# A nanobody against the helical face of a RelE-family toxin

A lone phenylalanine marked the site on this target, a RelE-family toxin from a Capnocytophaga toxin-antitoxin system. It lay on a largely helical surface that mixed hydrophobic side chains with many acidic ones. All structures and binding outcomes here were predicted from models of the target with its binder, and none was measured.

Target sequence: MVIRWSFEAKKDYHNSLDYWEEHNGSFEYSSKIIKAVEELELELSNTPLYLGRYSRELQMYVRDILKGRFLIYFTVNEAEDLIEIHYFRGVKQQSIE

Starting nanobody: DVQLVESGGGLVQAGGSLRLSCAASGFTISNSFLYWGRQAPGKGREWVSGILVYMDYIAYASSVKGRFTISRDNAKNTLYLQMNNLKPEDTALYYCVKPKISGLFGGPGDDDYDYWGQGTQVTVSS

Computed backbone of the complex, before any changes:
Amino acid sequence: MVIRWSFEAKKDYHNSLDYWEEHNGSFEYSSKIIKAVEELELELSNTPLYLGRYSRELQMYVRDILKGRFLIYFTVNEAEDLIEIHYFRGVKQQSIE
Amino acid sequence: DVQLVESGGGLVQAGGSLRLSCAASGFTISNSFLYWGRQAPGKGREWVSGILVYMDYIAYASSVKGRFTISRDNAKNTLYLQMNNLKPEDTALYYCVKPKISGLFGGPGDDDYDYWGQGTQVTVSS
């Protein structure tokens, strides 16, 4: 499976990395976010049996990283062998569901 | 085998410029998060600048913003740090780091899996 990030998801991901670097005065936590995202991308690319919970309202799958601190919303296009990540959210952000 | 080899350090007068290189082997930098760190004599390690290549994300420590530029050459598998307007407080051993992906292949103590270069010395005289 190939993974593609929407413009909005990439922007929110970058903003989260910047926020935590500035807030902490170090990149340590932002590096943990990056590692967790890369691990999830690797798992999804290997076509797991369980994708995540399904949001009927958004018609998307949802996975969390870092023990629920961030949520990743995505769709699967099996015909194109494509996973598209539409949203990246911190848990304290207002739900989009 | 993953290897990181830094070069381009040296002695420079304050206000001068240097360009550091980090030649990578054993992995493709276009798929990796990489960063520059530095360590001044008698001080702890300080994060300087990082790049998440496939997401076009770049970050700088506040102490170097506007003076340092991180970049890469994917064909040469090499990371760069252009350092301008150097100050005596920039004197340090500079090194590049590739954090290792944990999860299925790693466990507790992620720092034990990070790859580090040997470093290149930068000395800025006043």

Residues are numbered sequentially along each chain, without an antibody numbering scheme. The phenylalanine, the target's Phe27, initially met binder Phe33, Trp47, Tyr57 and Ala59. CDR2 stretched from the target's Trp5 to its Glu41, while CDR3 covered Lys35, Glu38, Glu39 and Leu42. Every edit was made in the nanobody, and each design was built on the running best and compared with it.

## The helix bearing the target's Lys35 and Glu38

The CDR3 edits Ile101Arg and Asp114Ser left the ranking about the same, and neither was kept. Ile101 had packed against the target's Glu38 and Glu39, whereas arginine hydrogen-bonded to the Glu38 backbone and formed no salt bridge. Ser114 gave up the aspartate's salt bridge with target Lys35, and binder Ser102 lost its backbone hydrogen bond to Glu39.

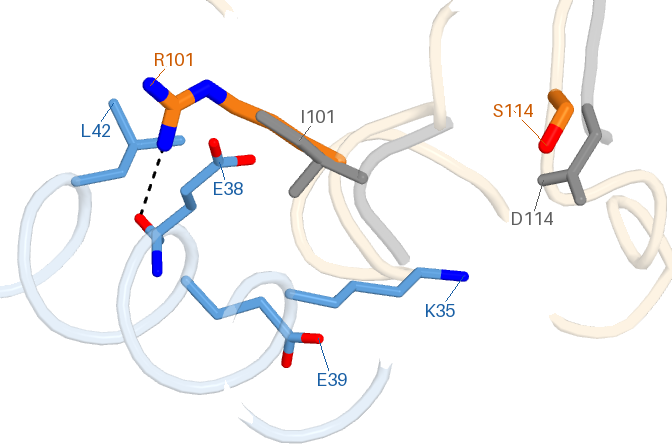
Ile101Arg and Asp114Ser beside target Lys35, Glu38, Glu39 and Leu42, with old side chains gray, new ones orange and target residues blue. Here and below, any dashes link polar atoms that lie close in one sampled model; the text follows the consensus of the predictions, so the two can differ.

Phe33Leu in CDR1, with Leu52Tyr and Tyr54Arg in CDR2, ranked better and became the running best. Leu33 retained the packing on target Phe27 and Ile34. Tyr52 kept Ile34, left Tyr13 and hydrogen-bonded to Glu38. Arg54 replaced a hydrogen bond and packing at Glu41 with salt bridges to Glu38 and Glu41. The pose shifted, bringing binder Tyr57 to the target's Glu21 and Asp18 backbone while CDR3 loosened from Glu39. A donor and a positive charge plausibly suited the glutamates, although no edit was tested alone.

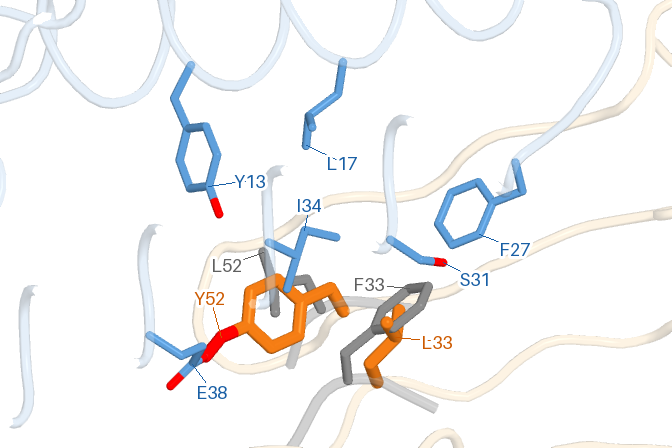
Phe33Leu and Leu52Tyr among target Tyr13, Leu17, Phe27, Ser31, Ile34 and Glu38.

With Ser102Pro and Asp110Asn in CDR3, the next design ranked far worse and was dropped. No reliable pose emerged. Ser102 had only grazed the target's Glu39 and Asp110 had no lasting partner there, so lost contacts did not explain the result.

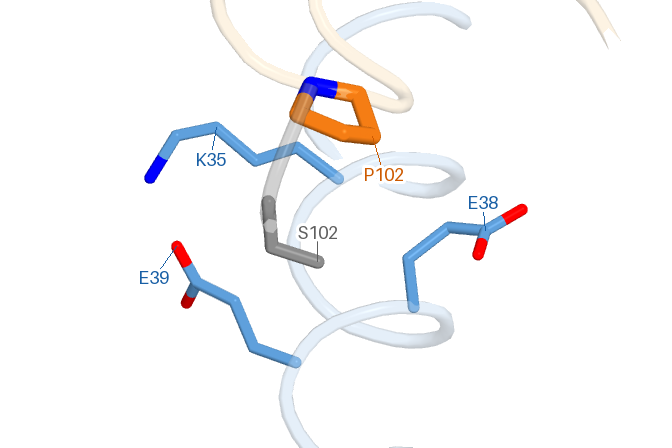
Ser102Pro, overlaid on the earlier pose, near target Lys35, Glu38 and Glu39.

Lys100Pro and Ile101Leu, also in CDR3, were predicted to tighten binding, and both were carried forward. Lys100 had made no steady contact, and proline just brushed the target's Lys35. Leu101 kept the packing on target Glu38 and added Ile34. Leucine's branching farther from the backbone may have helped it reach that hydrophobic surface, while proline may have steadied the loop.

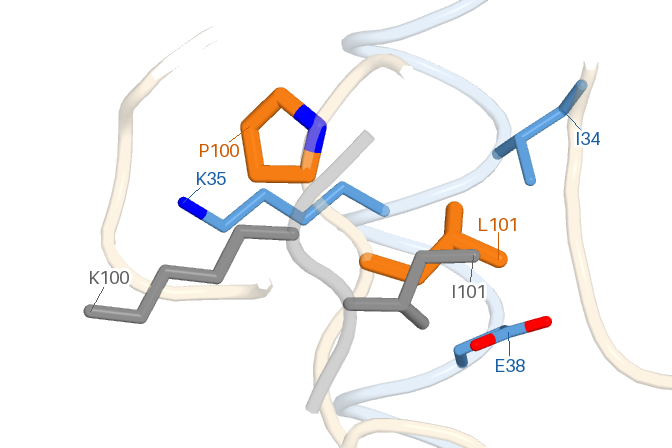
Lys100Pro and Ile101Leu next to target Ile34, Lys35 and Glu38.

The design with Leu33Ile and Leu101Pro was expected to be a weaker binder and was set aside. Ile33 met the same target residues as leucine, Phe27, Ser31 and Ile34, and binder Tyr52 gained packing on Glu38. Pro101, however, left Ile34 and Glu38 and only skimmed Lys35. Its shorter reach seemed the likelier cause.

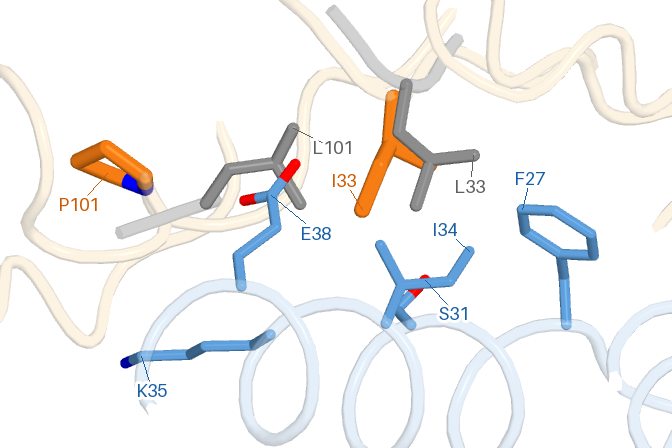
Leu33Ile and Leu101Pro with target Phe27, Ser31, Ile34, Lys35 and Glu38.

## CDR2 and the target's acidic side chains

Arg54Leu together with Leu101Val ranked far worse, leaving the running best unchanged. The complex could not be modelled with confidence. Leucine had no charge to pair with the target's Glu38 and Glu41, and valine shortened the side chain that had lain on Ile34 and Glu38. Either change could have mattered.

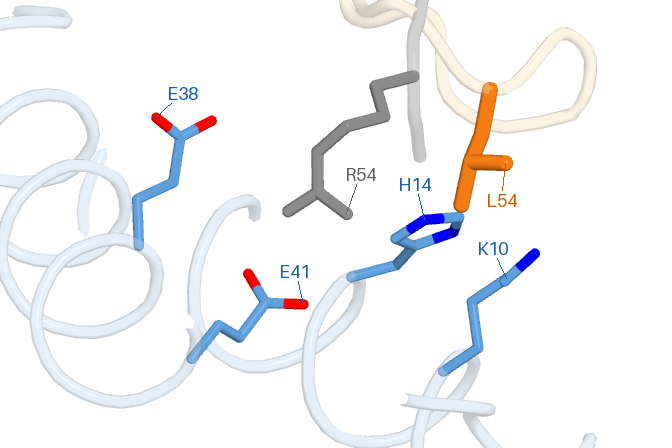
Arg54Leu, overlaid on the earlier pose, with target Lys10, His14, Glu38 and Glu41.

Pairing Arg54Tyr with Tyr57Leu gave a design predicted to bind far more weakly, and it was discarded. Its pose was uncertain. Tyr57 had packed on the target's His14, Leu17, Asp18, Glu21 and Phe27 and hydrogen-bonded to Asp18 and Glu21. Leucine offered neither the broad ring nor the hydroxyl, and the charge at 54 disappeared at the same time.

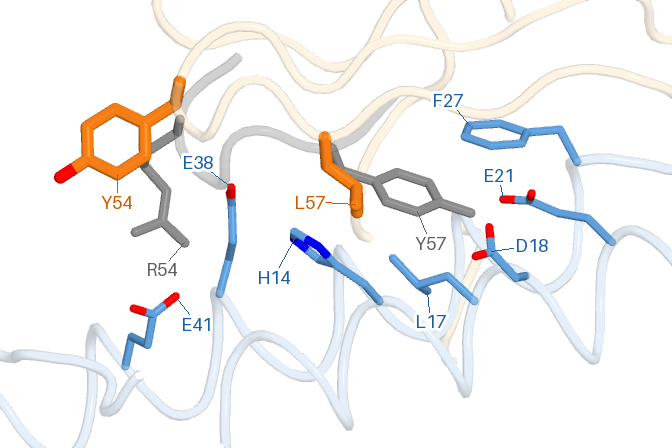
Arg54Tyr and Tyr57Leu, overlaid on the earlier pose, with target His14, Asp18, Glu21, Glu38 and Glu41.

## The rim around the target's Glu38 and Glu39

Ser32Ala in CDR1 and Phe105Tyr in CDR3 ranked better and entered the running best. Neither residue at 32 held a steady contact with the target, and Tyr105 only brushed Glu38, where phenylalanine had packed. The contacts offered no explanation for the gain.

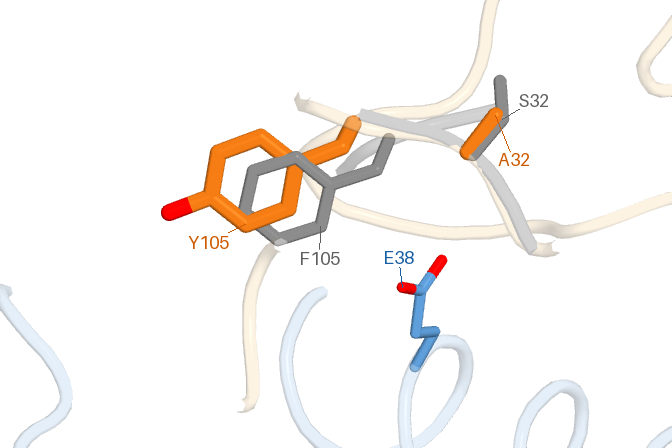
Ser32Ala and Phe105Tyr with target Glu38.

Ser102Pro, this time with Tyr105Asn, was expected to make a stronger binder, and both edits were retained. Serine had by then been packing on and hydrogen-bonding to the target's Glu39, while proline packed against both Glu38 and Glu39. Asn105 had no steady target contact, but binder Leu104 gained packing on Glu38. The loop may have settled more closely against the helix. Since Ser102Pro had earlier appeared in a far worse design, its effect probably depended on the accompanying edit or the remodelled loop around it.

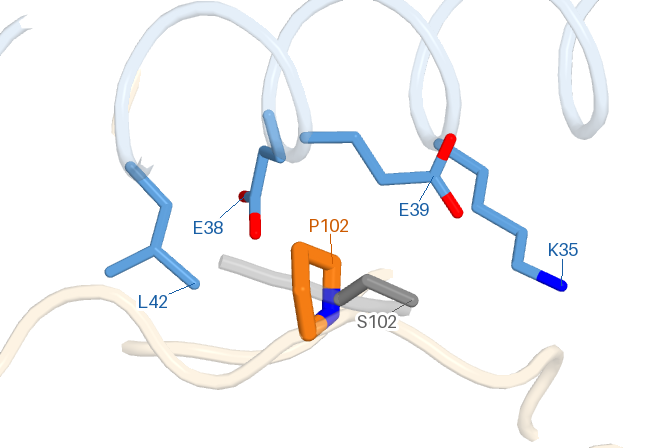
Ser102Pro beside target Lys35, Glu38, Glu39 and Leu42.

## The span from the target's Phe27 to Glu41

A design combining Leu33Gln, Tyr57Arg and Pro99Val, one edit in each CDR, ranked far worse and was not kept. It had no dependable pose. Glutamine put a polar amide where leucine had covered the target's Phe27, Ser31 and Ile34. Arginine replaced the ring beside Asp18 and Glu21, and valine replaced a proline resting on Ser31. Their effects could not be separated.

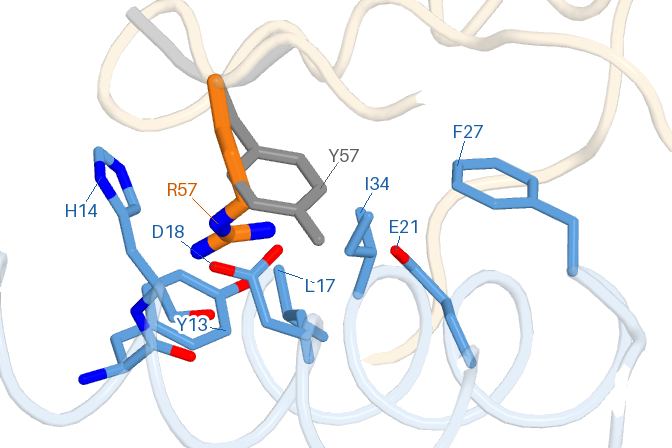
Tyr57Arg, overlaid on the earlier pose, near target His14, Leu17, Asp18, Glu21 and Phe27.

For Tyr52Lys with Arg54Lys, predicted binding was far weaker, so the running best stood. The model gave no trustworthy placement, even though both lysines complemented the target's glutamates in charge. Lys52 lacked the ring that had packed on Ile34 and Glu38, and Lys54 lacked the broad guanidinium group that had spanned Glu38 and Glu41. Shape appeared to matter as well as charge.

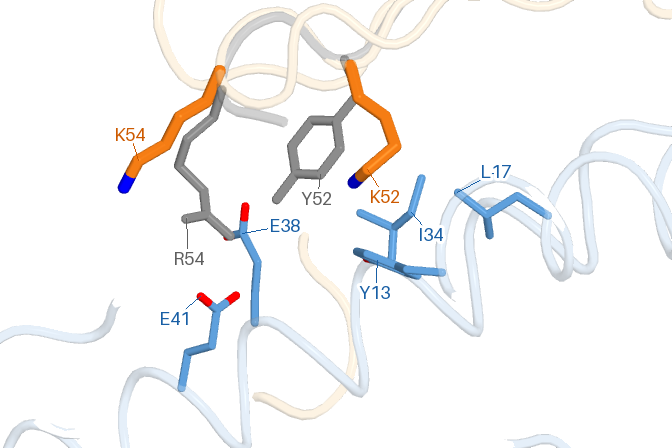
Tyr52Lys and Arg54Lys, overlaid on the earlier pose, with target Tyr13, Ile34, Glu38 and Glu41.

Arg54Tyr and Leu101Ala ranked worse and were dropped. Tyr54 packed on and hydrogen-bonded to the target's Glu41, replacing the salt bridges to Glu38 and Glu41. Ala101 scarcely reached Glu38, whereas leucine had covered Ile34, Lys35 and Glu38. Binder Leu104 also lost Glu38. The thinner coverage of this glutamate offered a plausible reason for the decline.

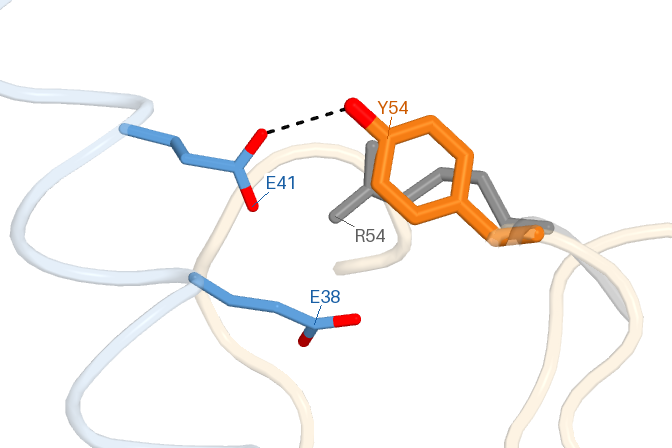
Arg54Tyr beside target Glu38 and Glu41.

Leu33Met with Tyr52Phe was expected to be a far weaker binder and went no further. Met33 still packed on the target's Phe27, Ser31 and Ile34. Phe52 still packed on Ile34 and Glu38 but had no hydroxyl for the hydrogen bond to Glu38. Binder Pro102 gained Lys35, and Leu104 lost Glu38. The missing hydrogen bond was the clearest suspect, although the more flexible methionine may have contributed.

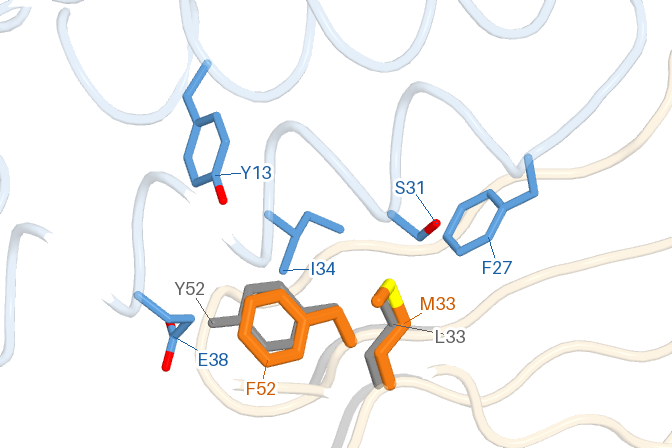
Leu33Met and Tyr52Phe among target Tyr13, Phe27, Ser31, Ile34 and Glu38.

The CDR2 edits Gly50Asp and Arg54Tyr ranked far worse and were rejected. No convincing pose was found. Gly50 had lain just within reach of the target's Phe27, so aspartate may have forced bulk and charge into a tight space. Tyr54 removed the salt bridges to Glu38 and Glu41, but it had allowed a pose when paired with Ala101, which cast additional suspicion on Asp50.

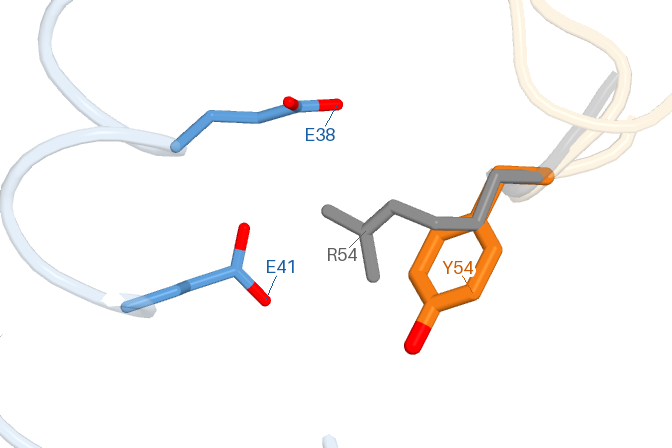
Arg54Tyr, overlaid on the earlier pose, near target Glu38 and Glu41.

## The surface around the target's Asp18, Glu21 and Phe27

Tyr35Asp in CDR1, Ala59Leu in CDR2 and Leu104Ala in CDR3 were together predicted to weaken binding greatly, and none was adopted. The binder's placement became uncertain. Aspartate replaced a ring that had packed on the target's Phe27. Leucine added bulk where Ala59 had lightly touched Asp18, Glu21 and Phe27, and alanine cut back a side chain that had covered Glu38, Glu41 and Leu42. Any of these could have spoiled the fit.

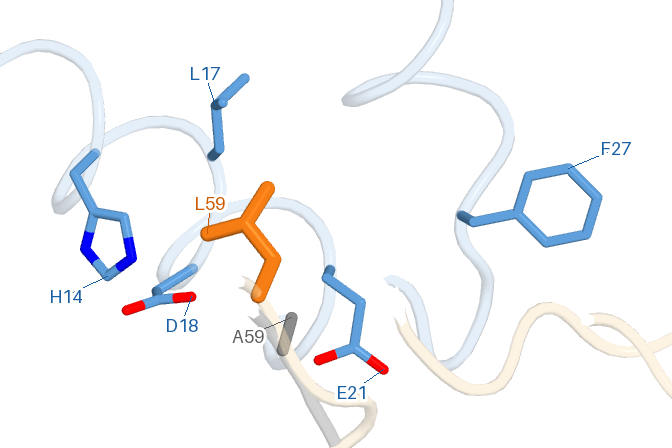
Ala59Leu with target His14, Leu17, Asp18, Glu21 and Phe27.

The design carrying Tyr57Arg and Leu101Arg ranked far worse and was set aside. It yielded no reliable pose. Both arginines were introduced near acidic target residues, but they replaced side chains that had packed closely, Tyr57 on His14, Leu17, Asp18 and Glu21, and Leu101 on Ile34, Lys35 and Glu38. Arg101 had been tolerated in the starting background, suggesting that Arg57 or the changed surroundings mattered.

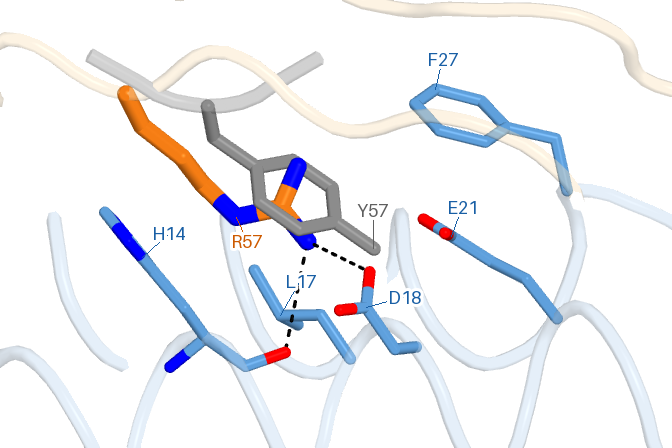
Tyr57Arg near target His14, Leu17, Asp18, Glu21 and Phe27.

With Tyr57Asn and Pro100Ile, the nanobody was expected to be a much weaker binder, and the running best remained. The pose was again unresolved. Asparagine could donate hydrogen bonds, but was probably too short to reproduce tyrosine's bonds to target Asp18 and Glu21 or its packing on His14 and Leu17. Pro100 had only grazed Lys35, though replacing it may have loosened CDR3.

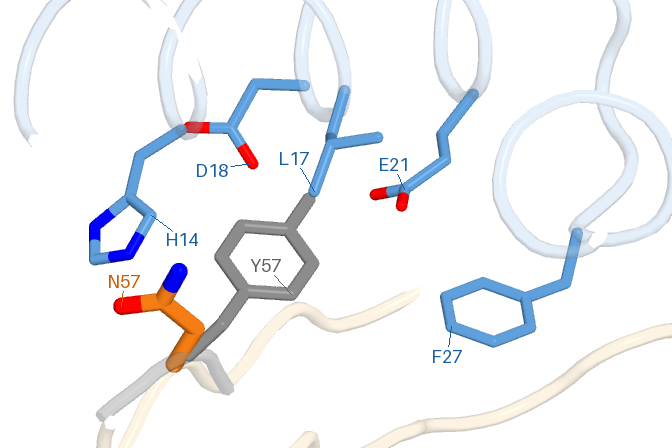
Tyr57Asn, overlaid on the earlier pose, beside target His14, Leu17, Asp18, Glu21 and Phe27.

Leu33Ile combined with Tyr57Asn ranked far worse and was not kept. This design also lacked a credible pose. Ile33 had previously preserved the contacts with the target's Phe27, Ser31 and Ile34, so the loss of Tyr57's ring and hydroxyl was the more likely cause.

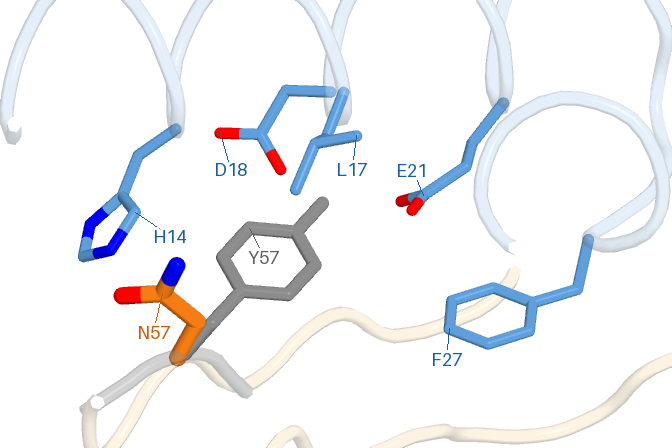
Tyr57Asn, overlaid on the earlier pose, among target His14, Leu17, Asp18, Glu21 and Phe27.

## The whole interface

The best design overall was the one completed by Ser102Pro and Tyr105Asn. It ranked far better than the start and had a confidently predicted interface. Its net edits were Ser32Ala, Phe33Leu, Leu52Tyr, Tyr54Arg, Lys100Pro, Ile101Leu, Ser102Pro and Phe105Asn.

Final nanobody: DVQLVESGGGLVQAGGSLRLSCAASGFTISNALLYWGRQAPGKGREWVSGIYVRMDYIAYASSVKGRFTISRDNAKNTLYLQMNNLKPEDTALYYCVKPPLPGLNGGPGDDDYDYWGQGTQVTVSS

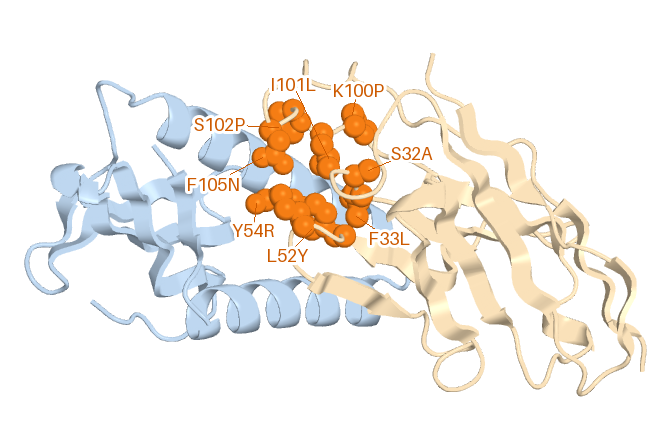
The whole final complex, with the target pale blue, the binder pale orange and side chains that differ from the start as orange spheres.

The predictions favored a CDR2 with tyrosine at 57, packing on the target's His14 and Leu17 and hydrogen-bonding to Asp18 and Glu21. They also favored tyrosine at 52, covering Ile34 and hydrogen-bonding to Glu38, and arginine at 54 to bridge Glu38 and Glu41. Every design that replaced one of these from the running best ranked worse, although always with other edits present.

Around the target's Phe27, the favored side chains were hydrophobic or aromatic: binder Leu33, Tyr35 and framework Trp47. In CDR3, the models preferred Leu101, Pro102 and Leu104 lying along the target helix from Ile34 to Leu42, with Pro100 alongside. Binder Met55 packed on target Trp5, Lys10 and Tyr13, while Asp56 and Asp112 paired with target Lys10 and Lys35, but those three positions were never varied.

The predictions argued against losing the hydroxyl at 52, shortening the leucines at 101 and 104, placing polar groups at 33 or 35, or enlarging the small residues at 50 and 59, though each came in combination with other edits. Positive charge alone was not enough on this acidic surface. It was favored as arginine at 54, with rings and nonpolar side chains preserving the packing around it.